Redesigning a minibinder against a PucR family transcriptional regulator

The binder covers a largely helical surface of a PucR family transcriptional regulator from Thermomonosporaceae. One part of this surface is rich in arginines, with glutamates among them. The other is mostly nonpolar, built from alanines, a loop proline and larger hydrophobic side chains.

Target sequence: MQPELDQFLADRIDEITAEVTGEIAARVPVYAHLRATEILNVVRDALAVYAGACEASAVLPVFRALGAGEACAGQDVRHLESALRTGARVLVRRTASAAARLYPPTAEYITVMETAFIAEGELVGAAVDGHRRAMRPAVASRLSSLLSGN

Starting binder, 94 residues in three helices: SSSSSSSLVAFFFFSKLLIEYLIYLEILLSSGLSDEEKRFRAIEAAEQLIIIAEVMREYFRYRRGSEEDREMEEIAEKLIKIFKKLLEKLEKSS

Structure prediction before any mutation:
């Protein structure tokens, strides 16, 4: 657990969330109307994982639900993945900068960055998986209804 | 000294990450995936290479250390430029 890192990032949550929002809107046009308030809690959860304050397993359901919600809203999984990776890059940069400021050039810095890069892949993967699962049941459910005569 | 040893450990860490994505790109381009899928995945990989190089630059910049640290920062800066050019080419190929 990296309590100094976690607190440093939490203290800057509004600024970090605004940067994530701006980068996503600039990079992924379908999300041009994204508001910081819509993603604040998702950014907070991700940063807690990056800082080691929370295990990735504890937030994977949140990211799966995010993906499922975007599928239900009709969002293309490719645009969602692009948005999530764009946001994750901002978070990795912010975590790296904070860690470099808080820790001497040490094994702790490397451990933090390993955690962040692994978490990036896990959280994005969970959201993509949630999106994919949400698309599959609709086909199966429709076929089941047709066969049963309902 | 121990400062030079830490620089080398960090350099290997970043180099490993970069090499993994470069190998991924080679495998991707040789795959049976559609050109559309290859382009999407290649853009993702290029963006990841950029962030790894940017984190590398930041790490060696904040070390405020040896000549080796300054050289590593300069290498990272060059990598960022190369990977940004790659990204530009991938985005124009649509």
């Amino acid at each position: 657990m990296q309590p100094e890192l976690d607190q440093f990032l939490a203290d800057r949550i509004d600024e970090i969330t605004a940067e994530v929002t701006g980068e996503i809107a600039a990079r992924v046009p379908v999300y041009a109307h994204l508001r910081a308030t819509e993603i604040l809690n998702v950014v907070r959860d991700a940063l807690a994982v990056y800082a080691g304050a929370c295990e990735a397993s504890a937030v994977l359901p949140v990211f799966r639900a995010l993906g499922a919600g975007e599928a239900c809203a009709g969002q293309d999984v490719r645009h969602l993945e692009s948005a999530l990776r764009t946001g994750a890059r901002v978070l990795v940069r912010r975590t790296a900068s904070a860690a470099a400021r808080l820790y001497p050039p040490t094994a702790e810095y490397i451990t933090v960055m390993e955690t962040a890069f692994i978490a990036e892949g896990e959280l994005v993967g969970a959201a993509v998986d949630g999106h994919r699962r949400a698309m599959r049941p609709a086909v199966a459910s429709r076929l089941s209804s047709l066969l049963s005569g309902n | 000294s121990s400062s030079s040893s830490s620089s080398l450990v960090a350099f290997f860490f970043f180099s490993k990450l970069l090499i993994e994505y470069l190998i991924y790109l080679e495998i991707l381009l040789s795959s049976g995936l559609s050109d559309e899928e290859k382009r999407f995945r290649a853009i993702e990989a290029a963006e990841q290479l950029i962030i790894i190089a940017e984190v590398m630059r930041e790490y060696f910049r904040y070390r405020r250390g040896s000549e080796e640290d300054r050289e590593m920062e300069e290498i990272a800066e060059k990598l960022i430029k190369i990977f940004k050019k790659l990204l530009e080419k991938l985005e124009k190929s649509s």

Every structure and every verdict on binding here comes from prediction, not measurement. Each trial alters the parent sequence, meaning the best design up to that point.

1. The swaps E58L and Y62V fall on binder helix 2, where Glu58 hydrogen-bonds to target Ser97 and Tyr62 rests on target Ala100. Carrying both, the binder is improved in predicted binding over the starting design, and it becomes the parent sequence. Leu58 lies against target Ala96 and Ala100, Val62 meets target Pro105, and binder Ala10 and Phe14 gain contact with target Ile110. Leucine probably suits the alanine patch better than a carboxylate does, though neither swap is tested alone.

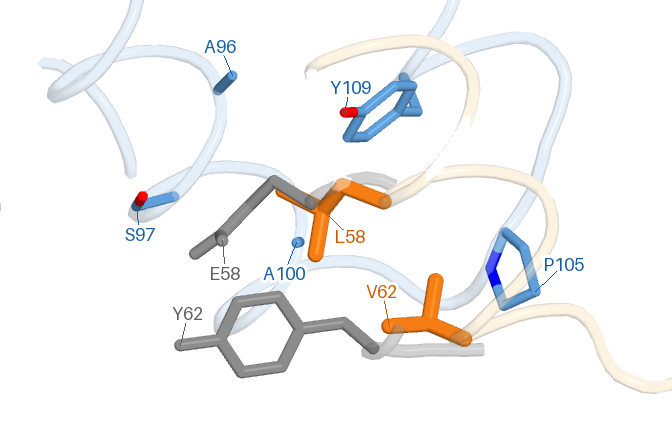
E58L and Y62V near target Ala96, Ser97, Ala100 and Pro105, with old side chains gray, new ones orange and target residues blue. The close-ups each come from a single predicted structure, whose polar contacts are dashed; the discussion ignores those that don't recur across predictions.

2. I52Y replaces an isoleucine touching target Phe117, and L58N replaces the leucine on the alanine patch. Bearing these swaps, the binder is predicted to bind far less strongly than the parent sequence, which stands. Tyr52 still reaches Phe117, but Asn58 finds no lasting partner. Uncovering the alanines is a likely cost, and the bulk of tyrosine may add to it.

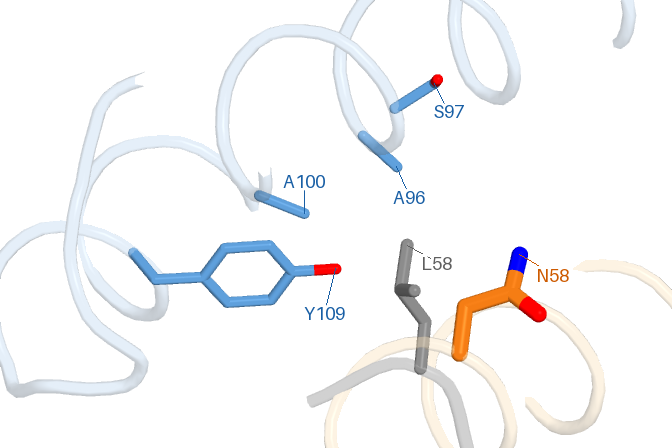
L58N beside target Ala96, Ser97 and Ala100.

3. F14Y and F40R alter phenylalanines that touch target Ile110 from helix 1 and target Ser82 from helix 2, respectively. Per the model, binding moves sharply downward, and the pair is discarded. Tyr14 hydrogen-bonds to target Tyr109, while Arg40 lies against target Arg78. The salt bridges from binder Glu37 to Arg78 and from binder Arg41 to target Glu81 disappear, suggesting that repulsion between arginines unsettles this region.

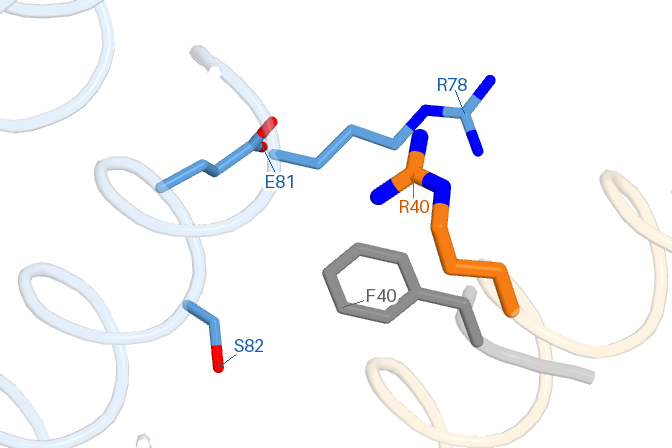
F40R with target Arg78, Glu81 and Ser82.

4. V9I changes a helix 1 residue with no persistent target contact, and Y59F removes the hydroxyl from a helix 2 ring lying on target Tyr109 and Ile110. With these swaps, the binder is improved in modelled binding, and both are kept. Ile9 stays off the target, while Phe59 keeps the tyrosine's partners and adds target Pro105. This nonpolar corner may prefer a side chain with no polar group to bury.

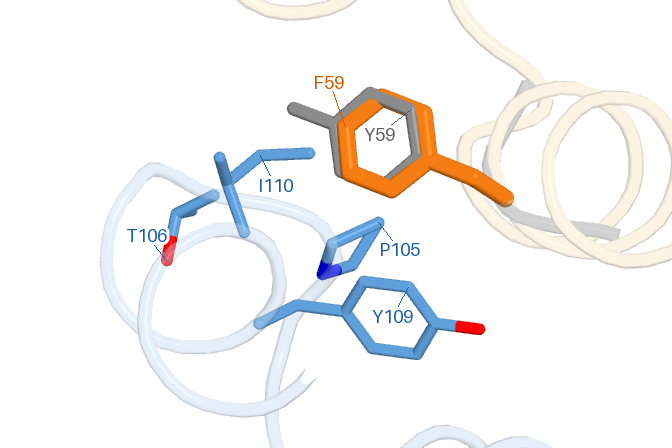
Y59F among target Pro105, Thr106, Tyr109 and Ile110.

5. R41K and R63E replace arginines on helix 2. Arg41 pairs with target Glu81, and Arg63 leans on target Pro105 and hydrogen-bonds to its backbone. The resulting binder is expected to bind less strongly, so the parent sequence stays. Lys41 loses the salt bridge, and Glu63 touches the proline without the hydrogen bond. Lysine keeps the charge but may lack the reach of arginine, although either loss could matter.

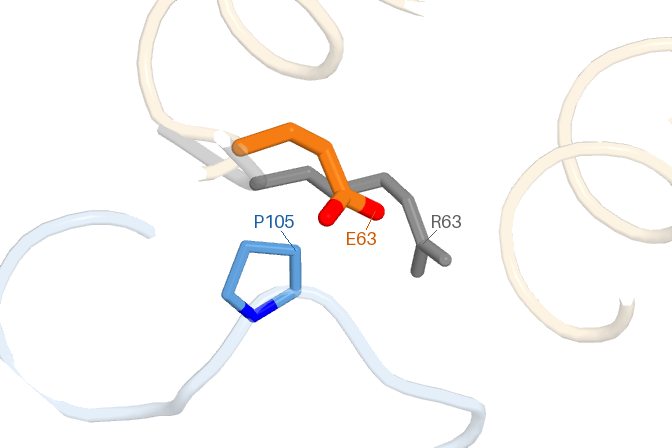
R63E next to target Pro105.

6. E37Y and F40R both act at target Arg78, which binder Glu37 holds by a salt bridge and Phe40 by packing. Computed binding moves steeply downward, and neither swap is retained. Tyr37 makes no stable contact, Arg40 sits against Arg78, and binder Arg41 comes close to target Arg85. As in trial 3, added positive charge appears poorly tolerated here, now compounded by the removal of an acid.

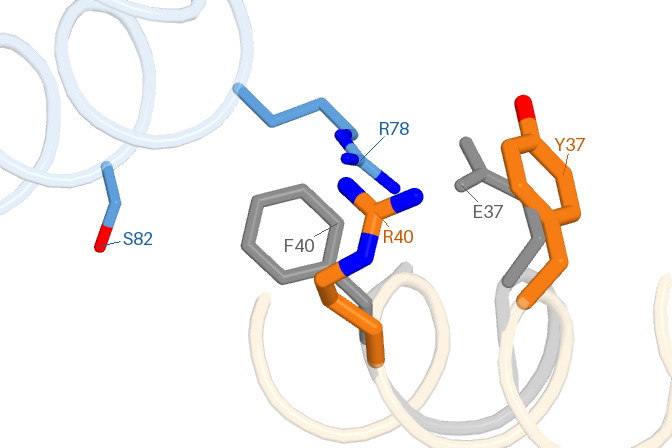
F40R and E37Y near target Arg78 and Ser82.

7. S5D alters a helix 1 serine that does not engage the target, and I51V shortens a helix 2 side chain set among target Arg89, Val92, Arg93 and Phe117. Carrying the pair, the binder is improved in predicted binding and becomes the parent sequence. Val51 keeps the same neighbors and Asp5 gains none, so the contacts do not explain the gain.

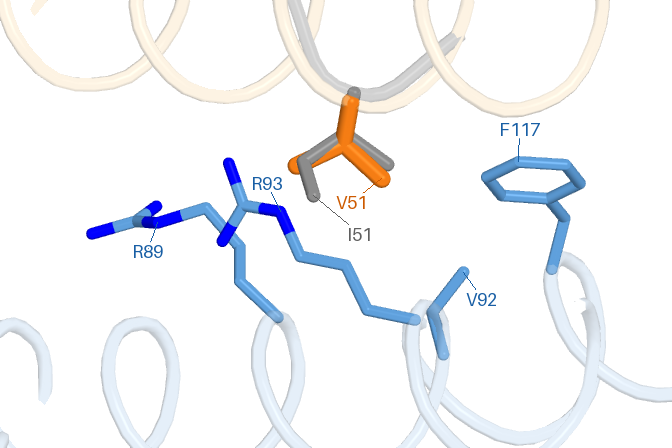
I51V among target Arg89, Val92, Arg93 and Phe117.

8. A10I enlarges a helix 1 residue touching target Ile110, and E54Y replaces a helix 2 glutamate paired with target Arg93. Bearing these swaps, the binder binds less strongly in the model, and they are dropped. Ile10 spreads onto target Pro105 and Tyr109, while Tyr54 merely rests on Arg93. Binder Val51 and Val55 lose target Val92 and Met113, respectively. The missing salt bridge and disturbed central packing plausibly outweigh the new contacts.

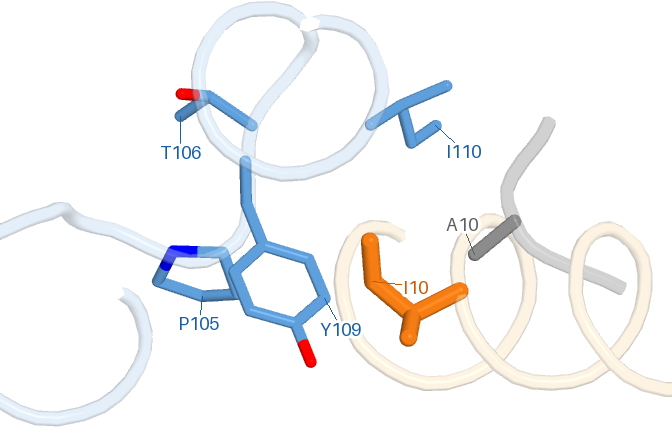
A10I facing target Pro105, Tyr109 and Ile110.

9. E47D, Q48Y, L58M and R63I all lie on helix 2. Glu47 pairs with target Arg27 and touches target Arg89, Gln48 hydrogen-bonds to target Glu120, Leu58 covers the alanine patch, and Arg63 bonds to the backbone of target Pro105. Predicted binding moves far downward from the parent sequence, which is retained. Asp47 bridges to Arg27 and Arg89, but binder Glu44 loses its own bridge to Arg89. Tyr48 and Ile63 offer packing in place of hydrogen bonds, and Met58 trades target Ala100 for Ser97. Several losses may add up, and none can be singled out.

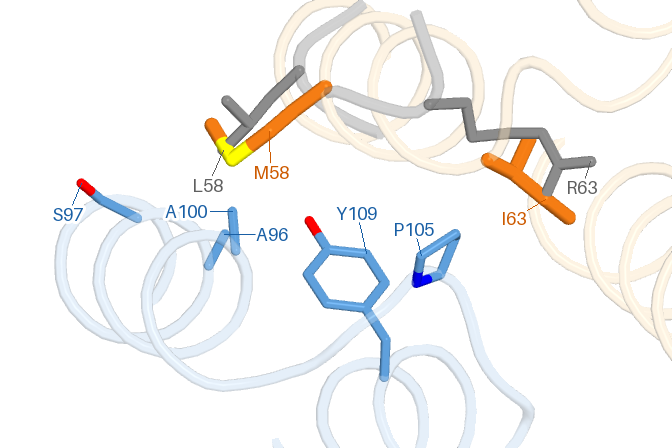
L58M and R63I with target Ala96, Ser97, Ala100 and Pro105.

10. E37W removes the acid paired with target Arg78, and Q48K replaces the amide bonded to target Glu120. With both, the binder is impaired in computed binding, and the parent sequence holds. Trp37 lies on Arg78, while Lys48 pairs with Glu120 and touches target Phe117. The new salt bridge may not repay the lost one, especially as it brings a positive charge near the target's arginines.

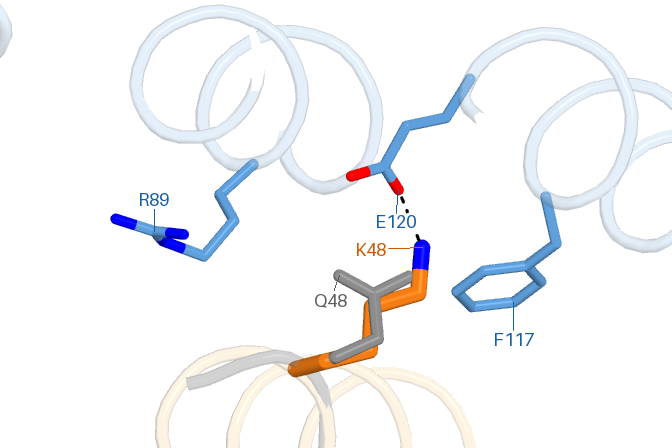
Q48K near target Arg89, Phe117 and Glu120.

11. E36D, E47L, Q48D and F59L come together on helix 2. Glu36 has no regular partner, Glu47 contacts target Arg27 and Arg89, Gln48 bonds to target Glu120, and Phe59 covers target Pro105, Tyr109 and Ile110. Bearing this set, the binder is predicted to bind more strongly, and all four carry forward. Asp36 pairs with target Arg78, and Asp48 with target Arg85 and Arg89, despite lying near Glu120. Leu47 rests along Arg27 and Arg89, and Leu59 releases Ile110. New hydrogen bonds link binder Glu44 to target Ser82 and Arg89, and binder Val55 to Tyr109. Better pairing with the arginines is a reasonable explanation, though no swap is isolated.

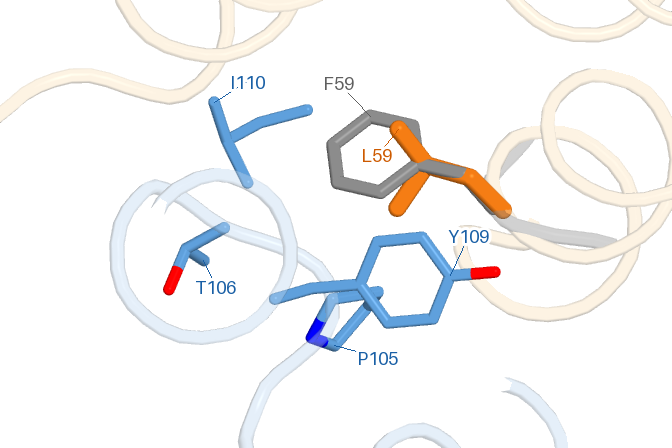
F59L beside target Pro105, Tyr109 and Ile110.

12. E26S changes a helix 1 residue without a target partner, and R63A trims the arginine resting on target Pro105. Per the model, binding moves neither clearly up nor down, and the parent sequence stays. Ser26 remains unengaged, Ala63 still touches the proline, and binder Val62 picks up target Ala100. Arg63 already lacks its hydrogen bond in this parent, so there may be little to lose.

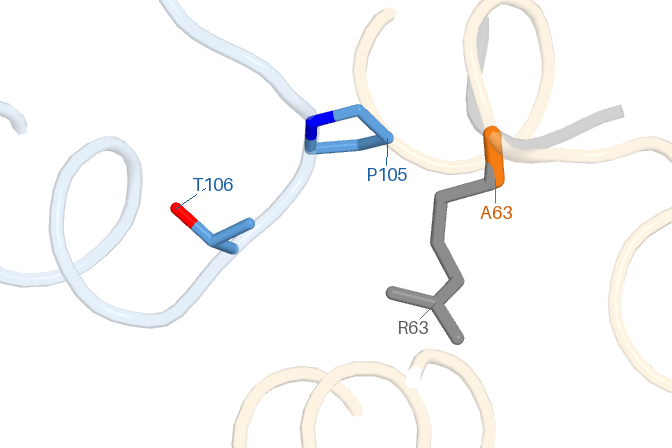
R63A with target Pro105 and Thr106.

13. L59F restores a ring where leucine touches target Pro105 and Tyr109, and K78E reverses a helix 3 charge that has no target partner. Carrying them, the binder is essentially unchanged in predicted binding, and they are not adopted. Phe59 regains target Ile110, binder Val55 loses its hold on Tyr109, and binder Glu78 stays free. The gain and loss may cancel, which suggests that F59L was not the main source of the improvement in trial 11.

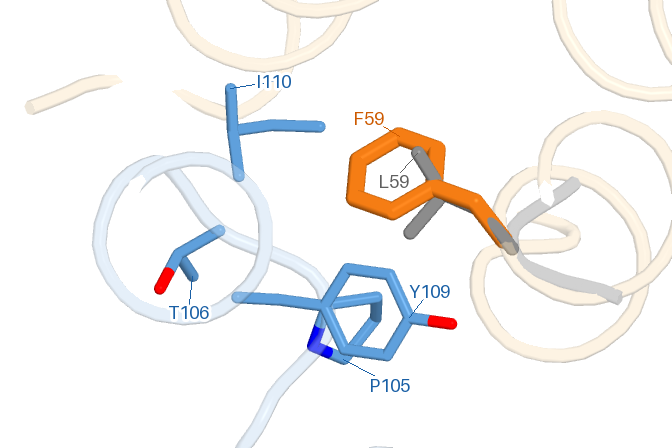
L59F against target Pro105, Tyr109 and Ile110.

14. K16E and K92A replace lysines on binder helices 1 and 3, neither in sustained contact with the target. The binder is expected to bind with about the same strength, so the parent sequence is kept. The new residues also stay clear of the target. Extra negative charge seems to offer little without a partner.

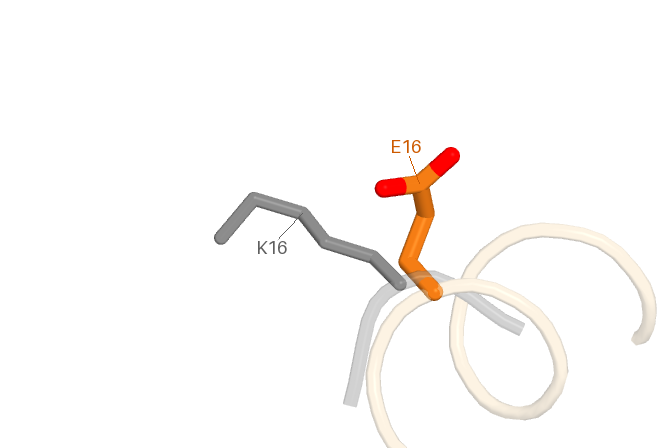
K16E, with no target residue near enough to be drawn.

15. R41Y replaces the arginine paired with target Glu81, and V51M lengthens the valine on target Arg89 and Val92. Modelled binding moves downward, and both swaps are set aside. Tyr41 only grazes target Glu81 and Arg132. Met51 adds target Phe117, but binder Phe14 and Val55 lose target Ile110 and Tyr109, respectively. The broken salt bridge, crowding by methionine, or both may be responsible.

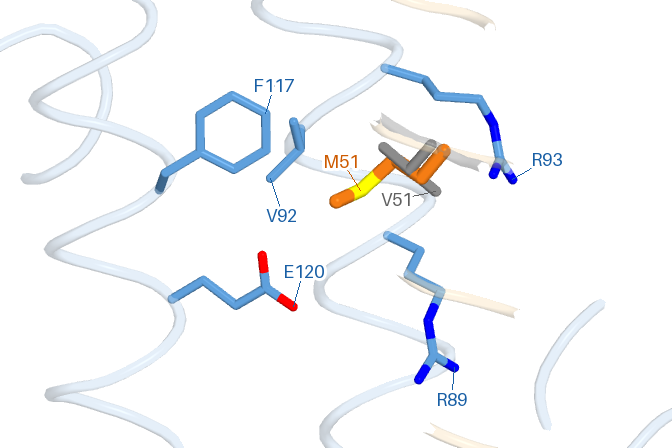
V51M among target Arg89, Val92, Arg93 and Phe117.

16. R41A cuts back the partner of target Glu81, and V62L enlarges the valine on target Pro105. With this pair, the binder is impaired in predicted binding relative to the parent sequence, which stands. Ala41 no longer reaches the target, while Leu62 keeps Pro105 and adds target Ala100. Every replacement of Arg41 has lost the salt bridge and fared worse, which implicates that bridge, although each came with a second swap.

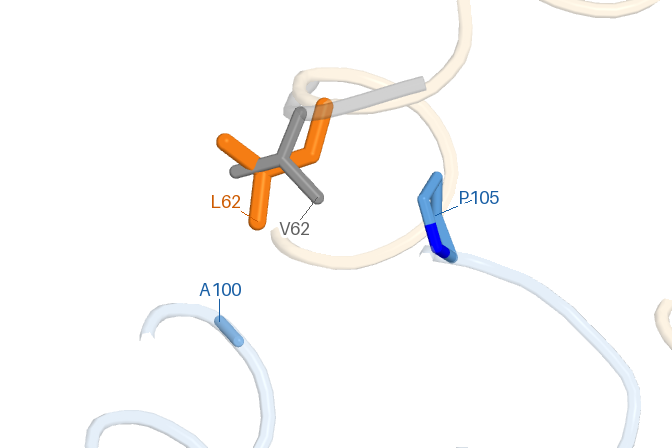
V62L near target Ala100 and Pro105.

17. L47F, E54D and L59I on helix 2 accompany E91I on helix 3. Leu47 lies on target Arg27 and Arg89, Glu54 pairs with target Arg93, Leu59 touches target Pro105 and Tyr109, and Glu91 pairs with Arg27. Bearing these swaps, the binder is computed to bind far less strongly, and none is kept. Phe47 and Asp54 retain their partners, but Ile91 abandons Arg27 and Ile59 loses Pro105. Binder Phe14 and Val55 also part from target Ile110 and Tyr109. Leaving Arg27 without an acid while loosening the nonpolar patch could account for the drop.

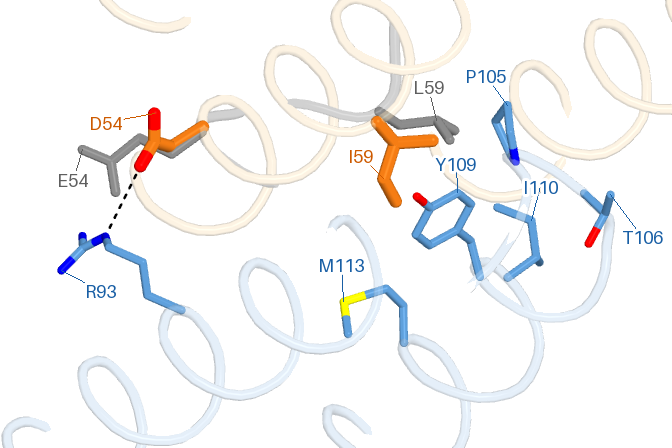
L59I and E54D with target Arg93, Pro105, Tyr109 and Ile110.

The best design is the one from trial 11, with a confidently modelled interface and far better predicted binding than the start. It carries S5D, V9I, E36D, E47L, Q48D, I51V, E58L, Y59L and Y62V.

Final sequence: SSSSDSSLIAFFFFSKLLIEYLIYLEILLSSGLSDDEKRFRAIEAALDLIVIAEVMRLLFRVRRGSEEDREMEEIAEKLIKIFKKLLEKLEKSS

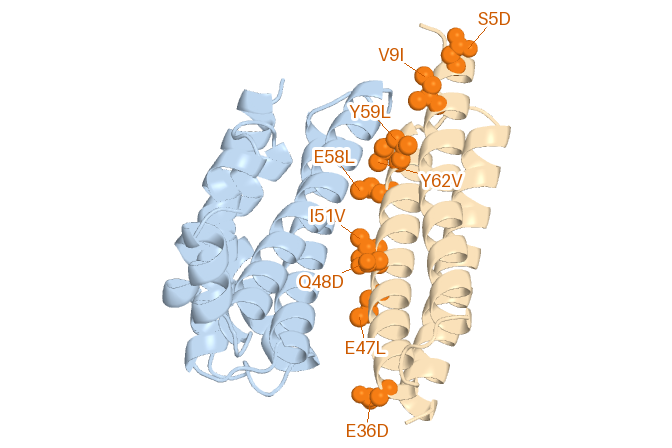
The whole final complex, with the target pale blue, the binder pale orange and side chains that differ from the start as orange spheres.

On the charged part of the target, the predictions favor acids placed directly opposite arginines. Binder Asp36 and Glu37 face target Arg78, binder Glu44 and Asp48 face target Arg85 and Arg89, binder Glu54 faces target Arg93, and binder Glu91 faces target Arg27. Binder Arg41 supplies the opposite charge for target Glu81, while binder Phe40 and Leu47 lie against the arginines.

On the nonpolar part, they favor leucine at binder position 58, leucine or phenylalanine at 59, and compact valines at 51 and 62. Binder Phe13, Phe14, Leu17, Ile52 and Val55 cover the target face running from Tyr109 to Phe117. The predictions disfavor arginine at binder position 40, asparagine at 58, and giving up the salt bridges at 37, 41, 54 or 91, even when packing is gained in return. Because the swaps always come in groups, each preference at a single position remains an inference.